Side-chain changes in a minibinder against ribosomal protein uL23c

The starting design is a 90-residue minibinder that is modelled with its first two helices lying against uL23c, a large ribosomal subunit protein from diatoms. All structures and binding outcomes described here are computed predictions, not laboratory measurements.

Target sequence: MIKFSHIKCNSNHIIKYPIITDKATRLLENNKYSFIVDPHSDKITIRTSIENLFNVKVIKINTCQLPRKKKRVGKYTGWKSHYKKAIVTLSKGDTINLFAEN

Starting design: SEEEREELIEKAKIAKNVFAQLFKLKRRYIRNGGKEPLGLFESELKAFLRLAERMRRKFLKRGDYENAEYFKNAVKELREFIKIYRKYNQ

A model of the two together, with the target as the first chain:
Amino acid sequence: MIKFSHIKCNSNHIIKYPIITDKATRLLENNKYSFIVDPHSDKITIRTSIENLFNVKVIKINTCQLPRKKKRVGKYTGWKSHYKKAIVTLSKGDTINLFAEN
Amino acid sequence: SEEEREELIEKAKIAKNVFAQLFKLKRRYIRNGGKEPLGLFESELKAFLRLAERMRRKFLKRGDYENAEYFKNAVKELREFIKIYRKYNQ
Repeated sequence: MIKFSHIKCNSNHIIKYPIITDKATRLLENNKYSFIVDPHSDKITIRTSIENLFNVKVIKINTCQLPRKKKRVGKYTGWKSHYKKAIVTLSKGDTINLFAEN
Repeated sequence: SEEEREELIEKAKIAKNVFAQLFKLKRRYIRNGGKEPLGLFESELKAFLRLAERMRRKFLKRGDYENAEYFKNAVKELREFIKIYRKYNQ
């Protein structure tokens, strides 16, 4: 199951798409942007990717692995795919255009 | 308090920037008659609607009617956006 957003395309493999839920919009009020990112990326890579992609200064990053469904193959339990959530706090005065035309 | 009022105004600036972007997207979506995918789910439009509603209520409570009017109009725009989205995806 794939979520699409306006930032879905080809500019960066680390940052996949923004998360827009009620909880995420409350964070957005505090200049905190939530993204689905490459589950194997670290905070430094995520910071660099966001700063380069949107030309902003990131002051804090929090990450969390998202729950995923287990896939059973015979007597083994395997992992399907999983996602990492990143909550990115921007410097005051910096914003991200969530709906930019490409 | 004075600090809380200033924080709310800063939060409103951020929200207004997001809504300006979103309403540009709405105009483009209407212009192409929904032939191009929106890139947002209805649930995401509803999340923005609830943000606008929350902001309106906060400014009404504090007597800031100028900002309350802005977010009243944002609620109206988002309700229309959702109706158009539903029309184009039926």

The binder's first helix reaches target residues L28, E29 and N31 and the C-terminal loop around target F99. Its second helix follows the target from I20 to E29, a largely helical stretch where it makes both packing contacts and salt bridges. Each round alters the baseline, the best design up to that point, and is compared with it. All changes are to binder residues.

The first round, R50→E/R54→V, replaces two arginines on the second helix. R50 forms a salt bridge with target D22, while R54 forms one with target E29 and packs against the like-charged target R26. Predicted binding is greatly reduced, and no reliable bound arrangement emerges. Glutamate would face an acidic partner and valine cannot form a salt bridge, so either change could be responsible. The starting design remains the baseline.

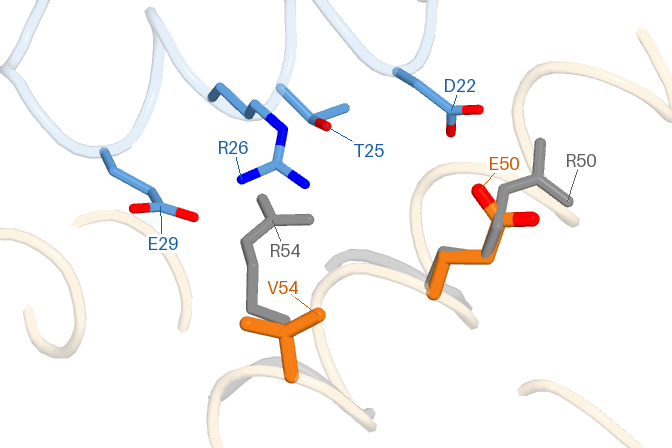
R50→E/R54→V laid onto the earlier design's pose near target D22, T25, R26 and E29, with old side chains gray, new ones orange and target residues blue. Each close-up shows one of several predicted models, with close polar atoms joined by dashes; only those that persist from model to model count as bonds in the text.

Round two, E44→R, reverses the charge of a second-helix residue that packs against target I20. The variant is predicted to bind far worse, has no dependable pose, and is dropped. Since E44 has no salt bridge to lose, the cause is uncertain, though added positive charge may be unwelcome near this lysine-rich target.

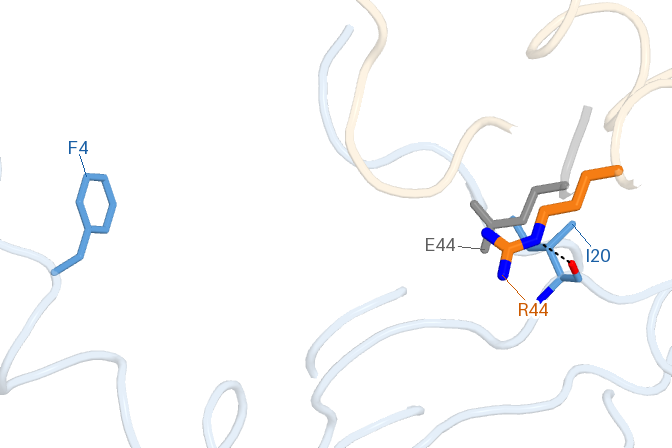
E44→R with target F4 and I20.

Round three turns to the first helix with K11→N/V18→D. K11 lies against target E29, and V18 against target L28. The result is a large predicted loss, and the pair is discarded. The binder can no longer be placed with confidence. Burying an aspartate against a leucine is probably costly, although shortening and neutralizing residue 11 may contribute.

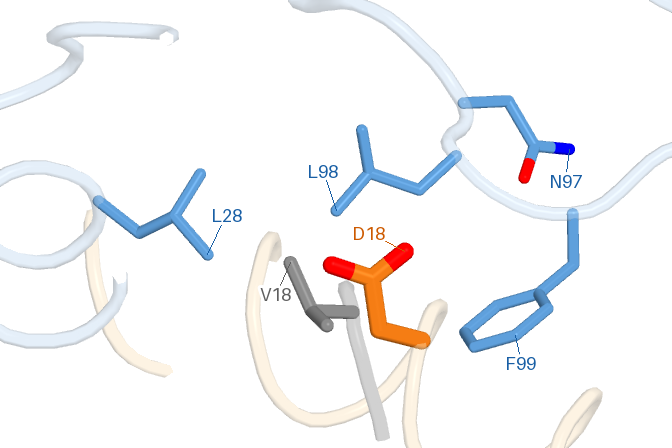
V18→D with target L28, N97, L98 and F99.

In round four, K13→R exchanges one basic residue for another at a first-helix position with no persistent target contact. Predicted binding is improved, and this variant becomes the baseline. The arginine makes no persistent contact either, but binder N17, one turn along, now packs against target T95. Any effect is presumably indirect, and the contacts do not establish its cause.

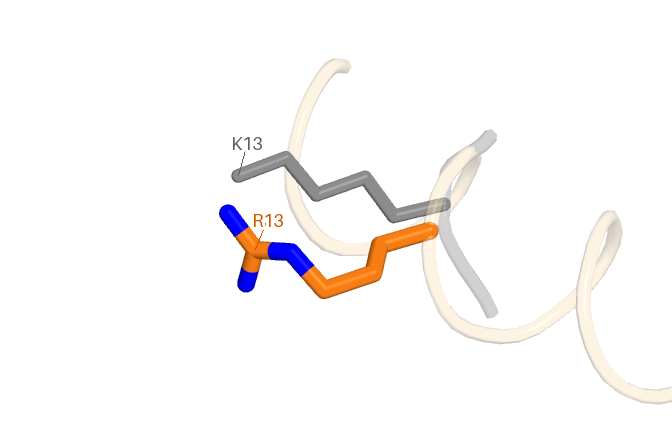
K13→R, with no target residue close enough to be drawn.

Round five, E44→Q, keeps the shape of the side chain resting on target I20 while removing its charge. It underperforms in silico by a wide margin and is not retained. Glutamine still packs against I20, and binder M55 picks up a contact with target E29, but binder N17 leaves target T95. Together with the arginine result, this suggests that the negative charge at position 44 matters beyond its packing.

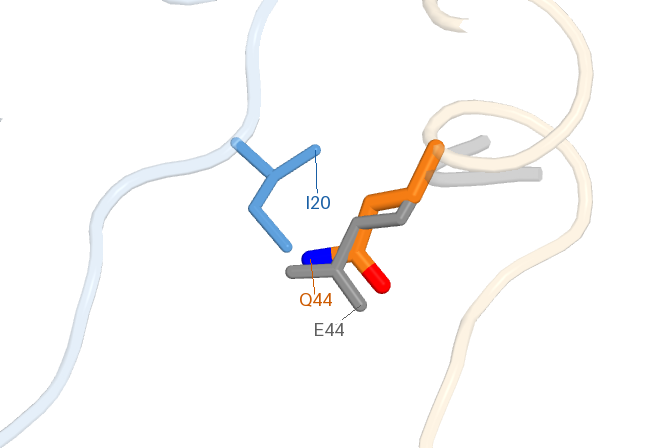
E44→Q with target I20.

Round six combines I14→M/R54→E. On the first helix, I14 touches target N31. In this baseline, R54 hydrogen bonds to target T25 as well as pairing with E29 and lying against R26. Predicted binding is much weaker, no convincing complex forms, and the baseline stands. Glutamate might complement R26, but it would also confront E29, which may matter more. The methionine's share cannot be separated.

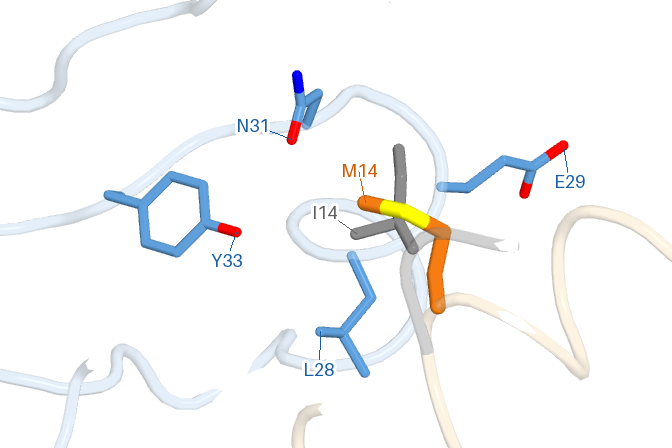
I14→M with target L28, E29, N31 and Y33.

Round seven places lysine at two second-helix positions, E44→K/R54→K, replacing the glutamate on target I20 and the arginine that links target T25 and E29. This too brings a large predicted loss, without a reliable pose, and is set aside. Losing the acid at position 44 could account for it, so the round does not establish whether lysine can stand in for R54.

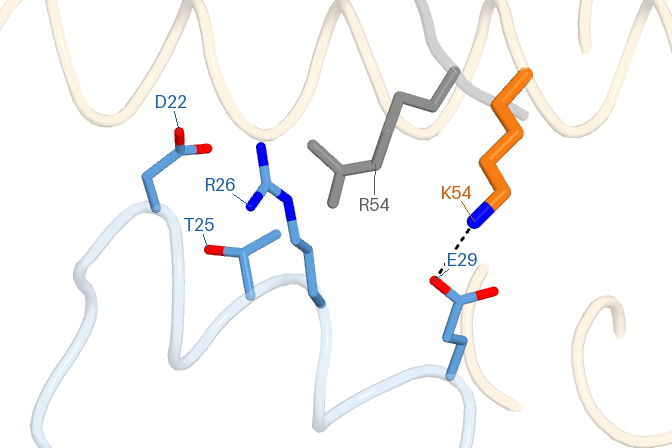
R54→K with target D22, T25, R26 and E29.

Round eight makes R54→W alone, putting a large aromatic ring where arginine meets target T25, R26 and E29. The variant is predicted to bind far worse and is rejected, with its position on the target left uncertain. Tryptophan cannot supply the salt bridge and may be too bulky. Every replacement tried at position 54 accompanies a loss, consistent with a need for arginine's combination of reach, charge and hydrogen bonding.

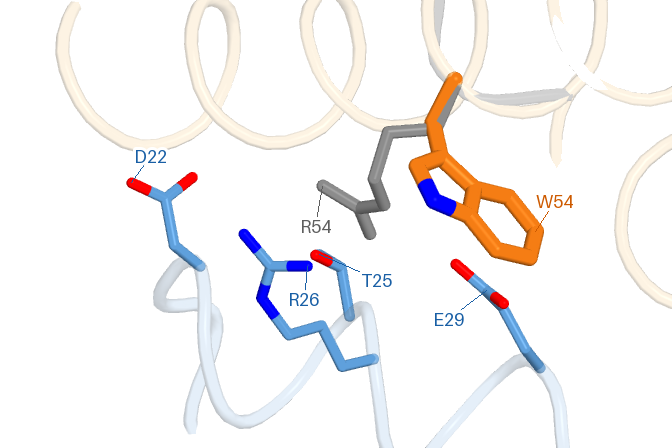
R54→W laid onto the earlier design's pose, with target D22, T25, R26 and E29.

Round nine, A47→Y, enlarges a small second-helix residue that sits against target T21. Predicted binding is sharply reduced, and alanine is kept. No confident placement is found for the variant. The likely explanation is steric, since a helix that approaches closely enough for a methyl group to touch may leave no room for a phenol ring.

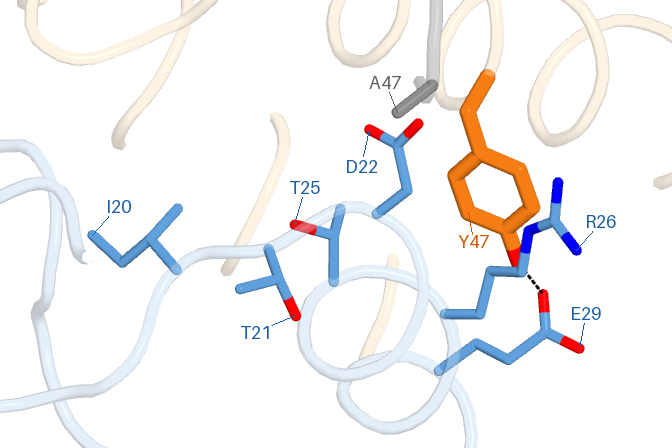
A47→Y with target I20, T21, D22, T25, R26 and E29.

Round ten makes three changes along the first helix, I14→N/V18→I/L25→A. The original residues pack against target N31, L28 and F99, respectively. The combination outperforms the baseline in silico and replaces it. N14 lies against target E29 and hydrogen bonds to its backbone, I18 reaches target Y33, and A25 only grazes F99. Binder R28 also gains a hydrogen bond to the F99 backbone. A polar anchor and redistributed hydrophobic bulk may seat the helix better, but no single change can be credited.

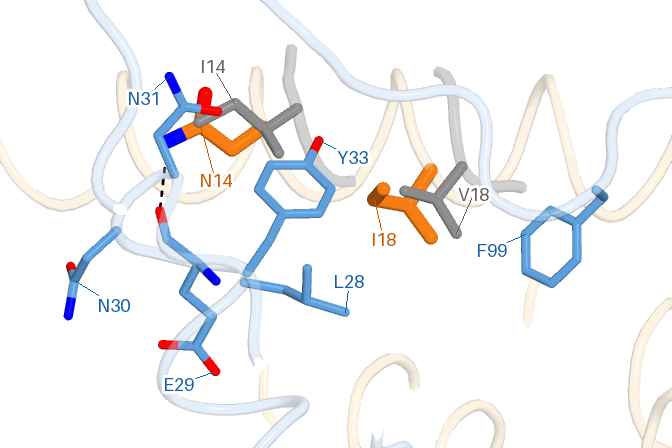
I14→N and V18→I with target L28, E29, N30, N31, Y33 and F99.

Round eleven tests L22→Y/K58→M. L22, on the first helix, packs against target F99, and K58, on the second, forms a salt bridge with target E29. Predicted binding is essentially unchanged, so the baseline is kept. Tyrosine maintains the F99 contact and binder F48 gains one with target L98, whereas methionine finds no steady partner. Binder Q21 loses hydrogen bonds to the backbone of target I96 and L98, and binder R28 loses its bond to F99. The K58 salt bridge appears dispensable here, unless the new packing offsets its loss.

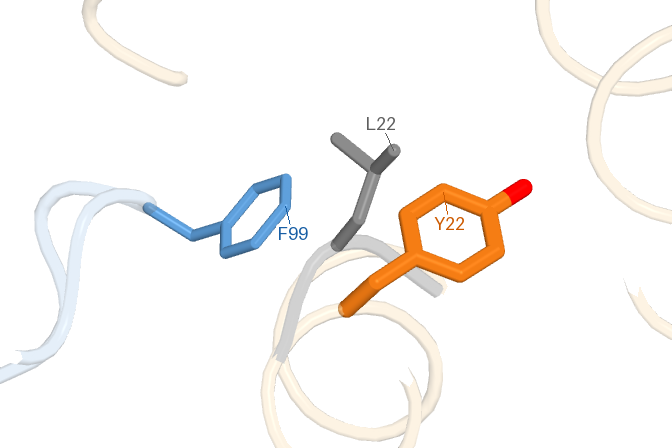
L22→Y with target F99.

In round twelve, K11→R/G39→V alters the lysine lying against target E29 and a loop glycine that brushes target I2. The variant performs about the same in silico and is not carried forward. R11 adds a salt bridge with E29, while V39 only skims target K3. Because E29 already pairs with binder R54 and K58, another positive partner may add little.

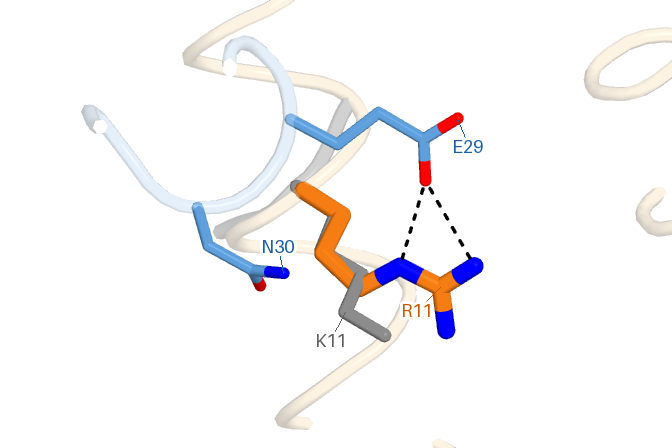
K11→R with target E29 and N30.

Round thirteen, N14→Q/K58→A, changes two partners of target E29, the asparagine bonded to its backbone and the lysine paired with its side chain. Predicted binding is far weaker, and both changes are discarded. Q14 packs against target N31 without the backbone bond, A58 has no lasting contact, and binder L51 separates from target T25. Since K58 was replaced earlier without a net loss, suspicion falls on glutamine being too long for that bond, though alanine may also contribute.

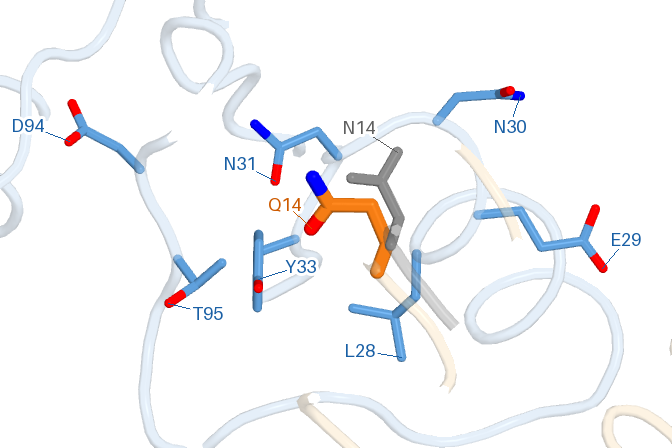
N14→Q with target L28, E29, N30, N31, Y33, D94 and T95.

Round fourteen, N14→I/L40→I, restores the original residue at the position bonded to target E29 and alters a loop leucine that touches target F99. Predicted binding is reduced, leaving the baseline in place. I40 still touches F99, but I14 returns to target N31 and cannot make the side-chain hydrogen bond. Binder I18 gains contact with target L28, while binder N17 loses target T95 and binder Q21 loses its bond to the target I96 backbone. The result again points toward asparagine at position 14, without isolating it.

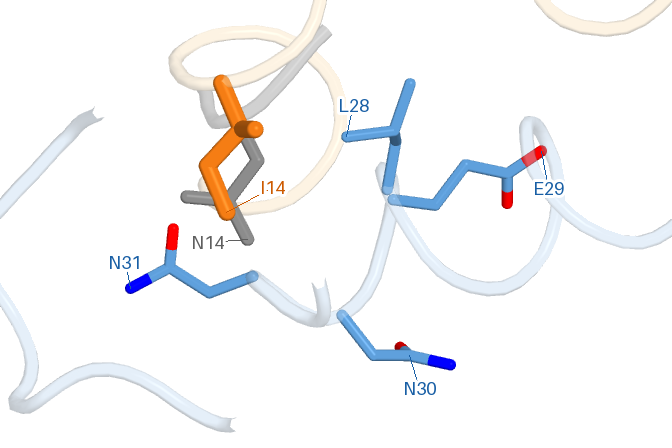
N14→I with target L28, E29, N30 and N31.

Round fifteen enlarges two first-helix residues with A15→V/N17→R. A15 has no regular target contact, and N17 rests on target T95. The outcome is a predicted gain, and the pair enters the baseline. V15 now packs against target E29, R17 spans target G93 and T95, and binder I18 gains contacts with target L28 and F99. Binder Q21 gives up its bonds to the backbone of target I96 and L98. Broader packing plausibly outweighs that cost, although the two changes cannot be weighed separately.

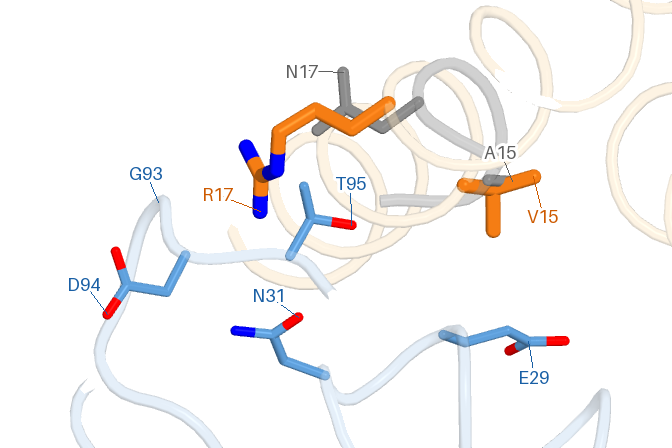
A15→V and N17→R with target E29, N31, G93, D94 and T95.

Round sixteen, E36→Q, neutralizes a loop residue that only just reaches target N102. Predicted binding is about the same, and the change is not adopted. Glutamine has no steady contact, and the packing of binder E10 on target K92 and binder M55 on target E29 lapses. Unlike the acid at position 44, this peripheral charge seems to matter little.

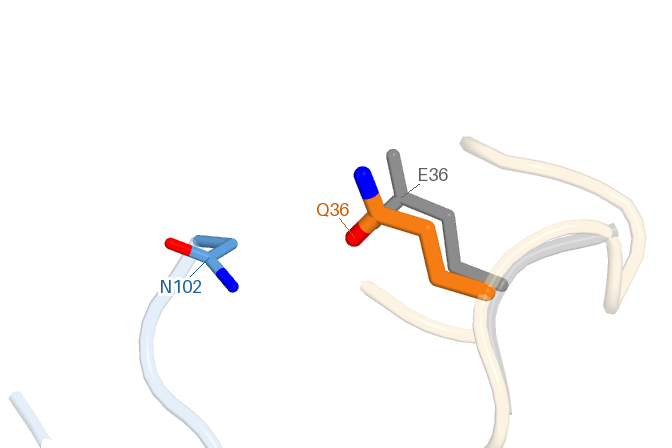
E36→Q with target N102.

Round seventeen, F41→T, replaces an aromatic loop residue that has no sustained contact with the target. There is no appreciable predicted change, and the baseline holds. Threonine likewise stays out of contact, which suggests that this position contributes little to recognition.

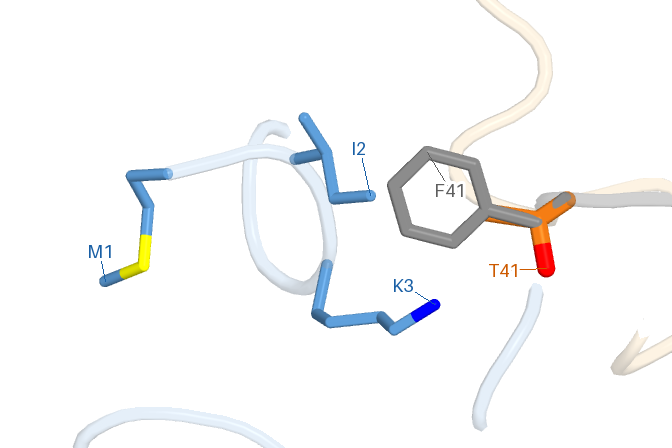
F41→T with target M1, I2 and K3.

Round eighteen combines R28→Y/E44→R. R28, on the first helix, packs against target E101, and E44 against target I20. The variant is predicted to bind worse and is dropped. Y28 makes only glancing contact with target N102, R44 still packs against I20, and binder R54 loses its hydrogen bond to target T25. The pose survives arginine at position 44 this time, but the loss fits the earlier preference for an acid. Removing a positive charge beside E101 may add to it.

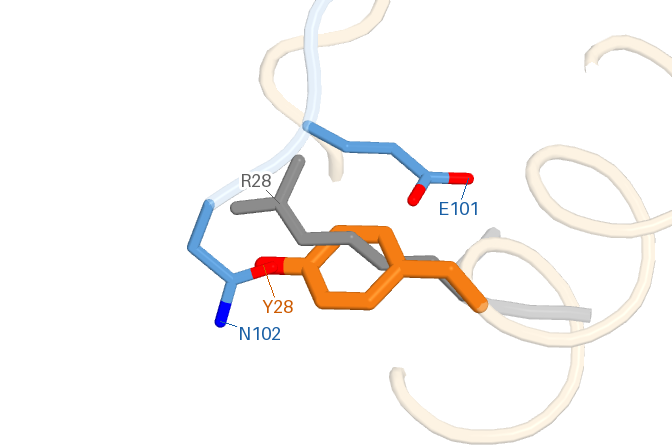
R28→Y with target E101 and N102.

The best design overall comes from round fifteen and carries K13→R/I14→N/A15→V/N17→R/V18→I/L25→A, all on the first helix. It has a confidently modelled interface and is predicted to bind far better than the starting design.

Final design: SEEEREELIEKARNVKRIFAQLFKAKRRYIRNGGKEPLGLFESELKAFLRLAERMRRKFLKRGDYENAEYFKNAVKELREFIKIYRKYNQ

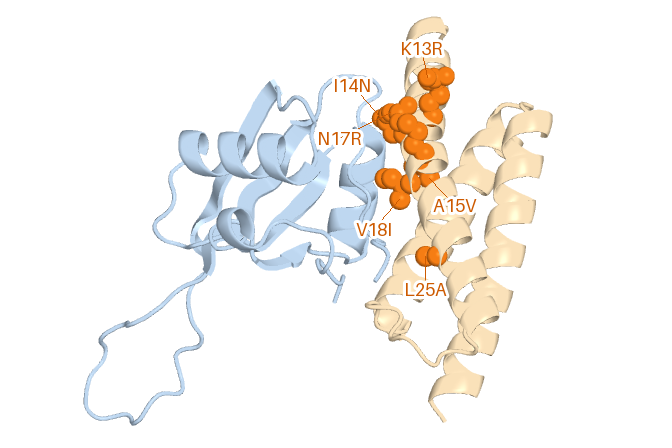
The whole final complex, with the target pale blue, the binder pale orange and side chains that differ from the start as orange spheres.

For this target, the predictions favor preserving the second helix. Binder position 54 is best left as arginine, engaging target T25 and E29, with R50 paired to target D22, although R50 was never tested alone. Position 44 favors glutamate even though its only steady contact is hydrophobic, and position 47 favors a small side chain against target T21. Binder F48 and L51 provide nonpolar packing around target T25, but neither was varied.

On the first helix, the predictions favor a short polar residue at position 14, where asparagine reaches the target E29 backbone, and a hydrophobic residue at 18 against target L28 and F99. Binder Q21, L22, A25 and loop residue L40 also surround F99. Valine at 15 and arginine at 17 together widen the contact, and arginine at 13 helps for reasons the contacts leave unclear. The changes to avoid are removing the acid at 44, adding a large ring at 47, replacing R54 and, on less direct evidence, putting charge at 18 or replacing N14. Extra charge pairing with target E29 and changes at the fringe of the binder's loop offer no predicted benefit in the variants tried.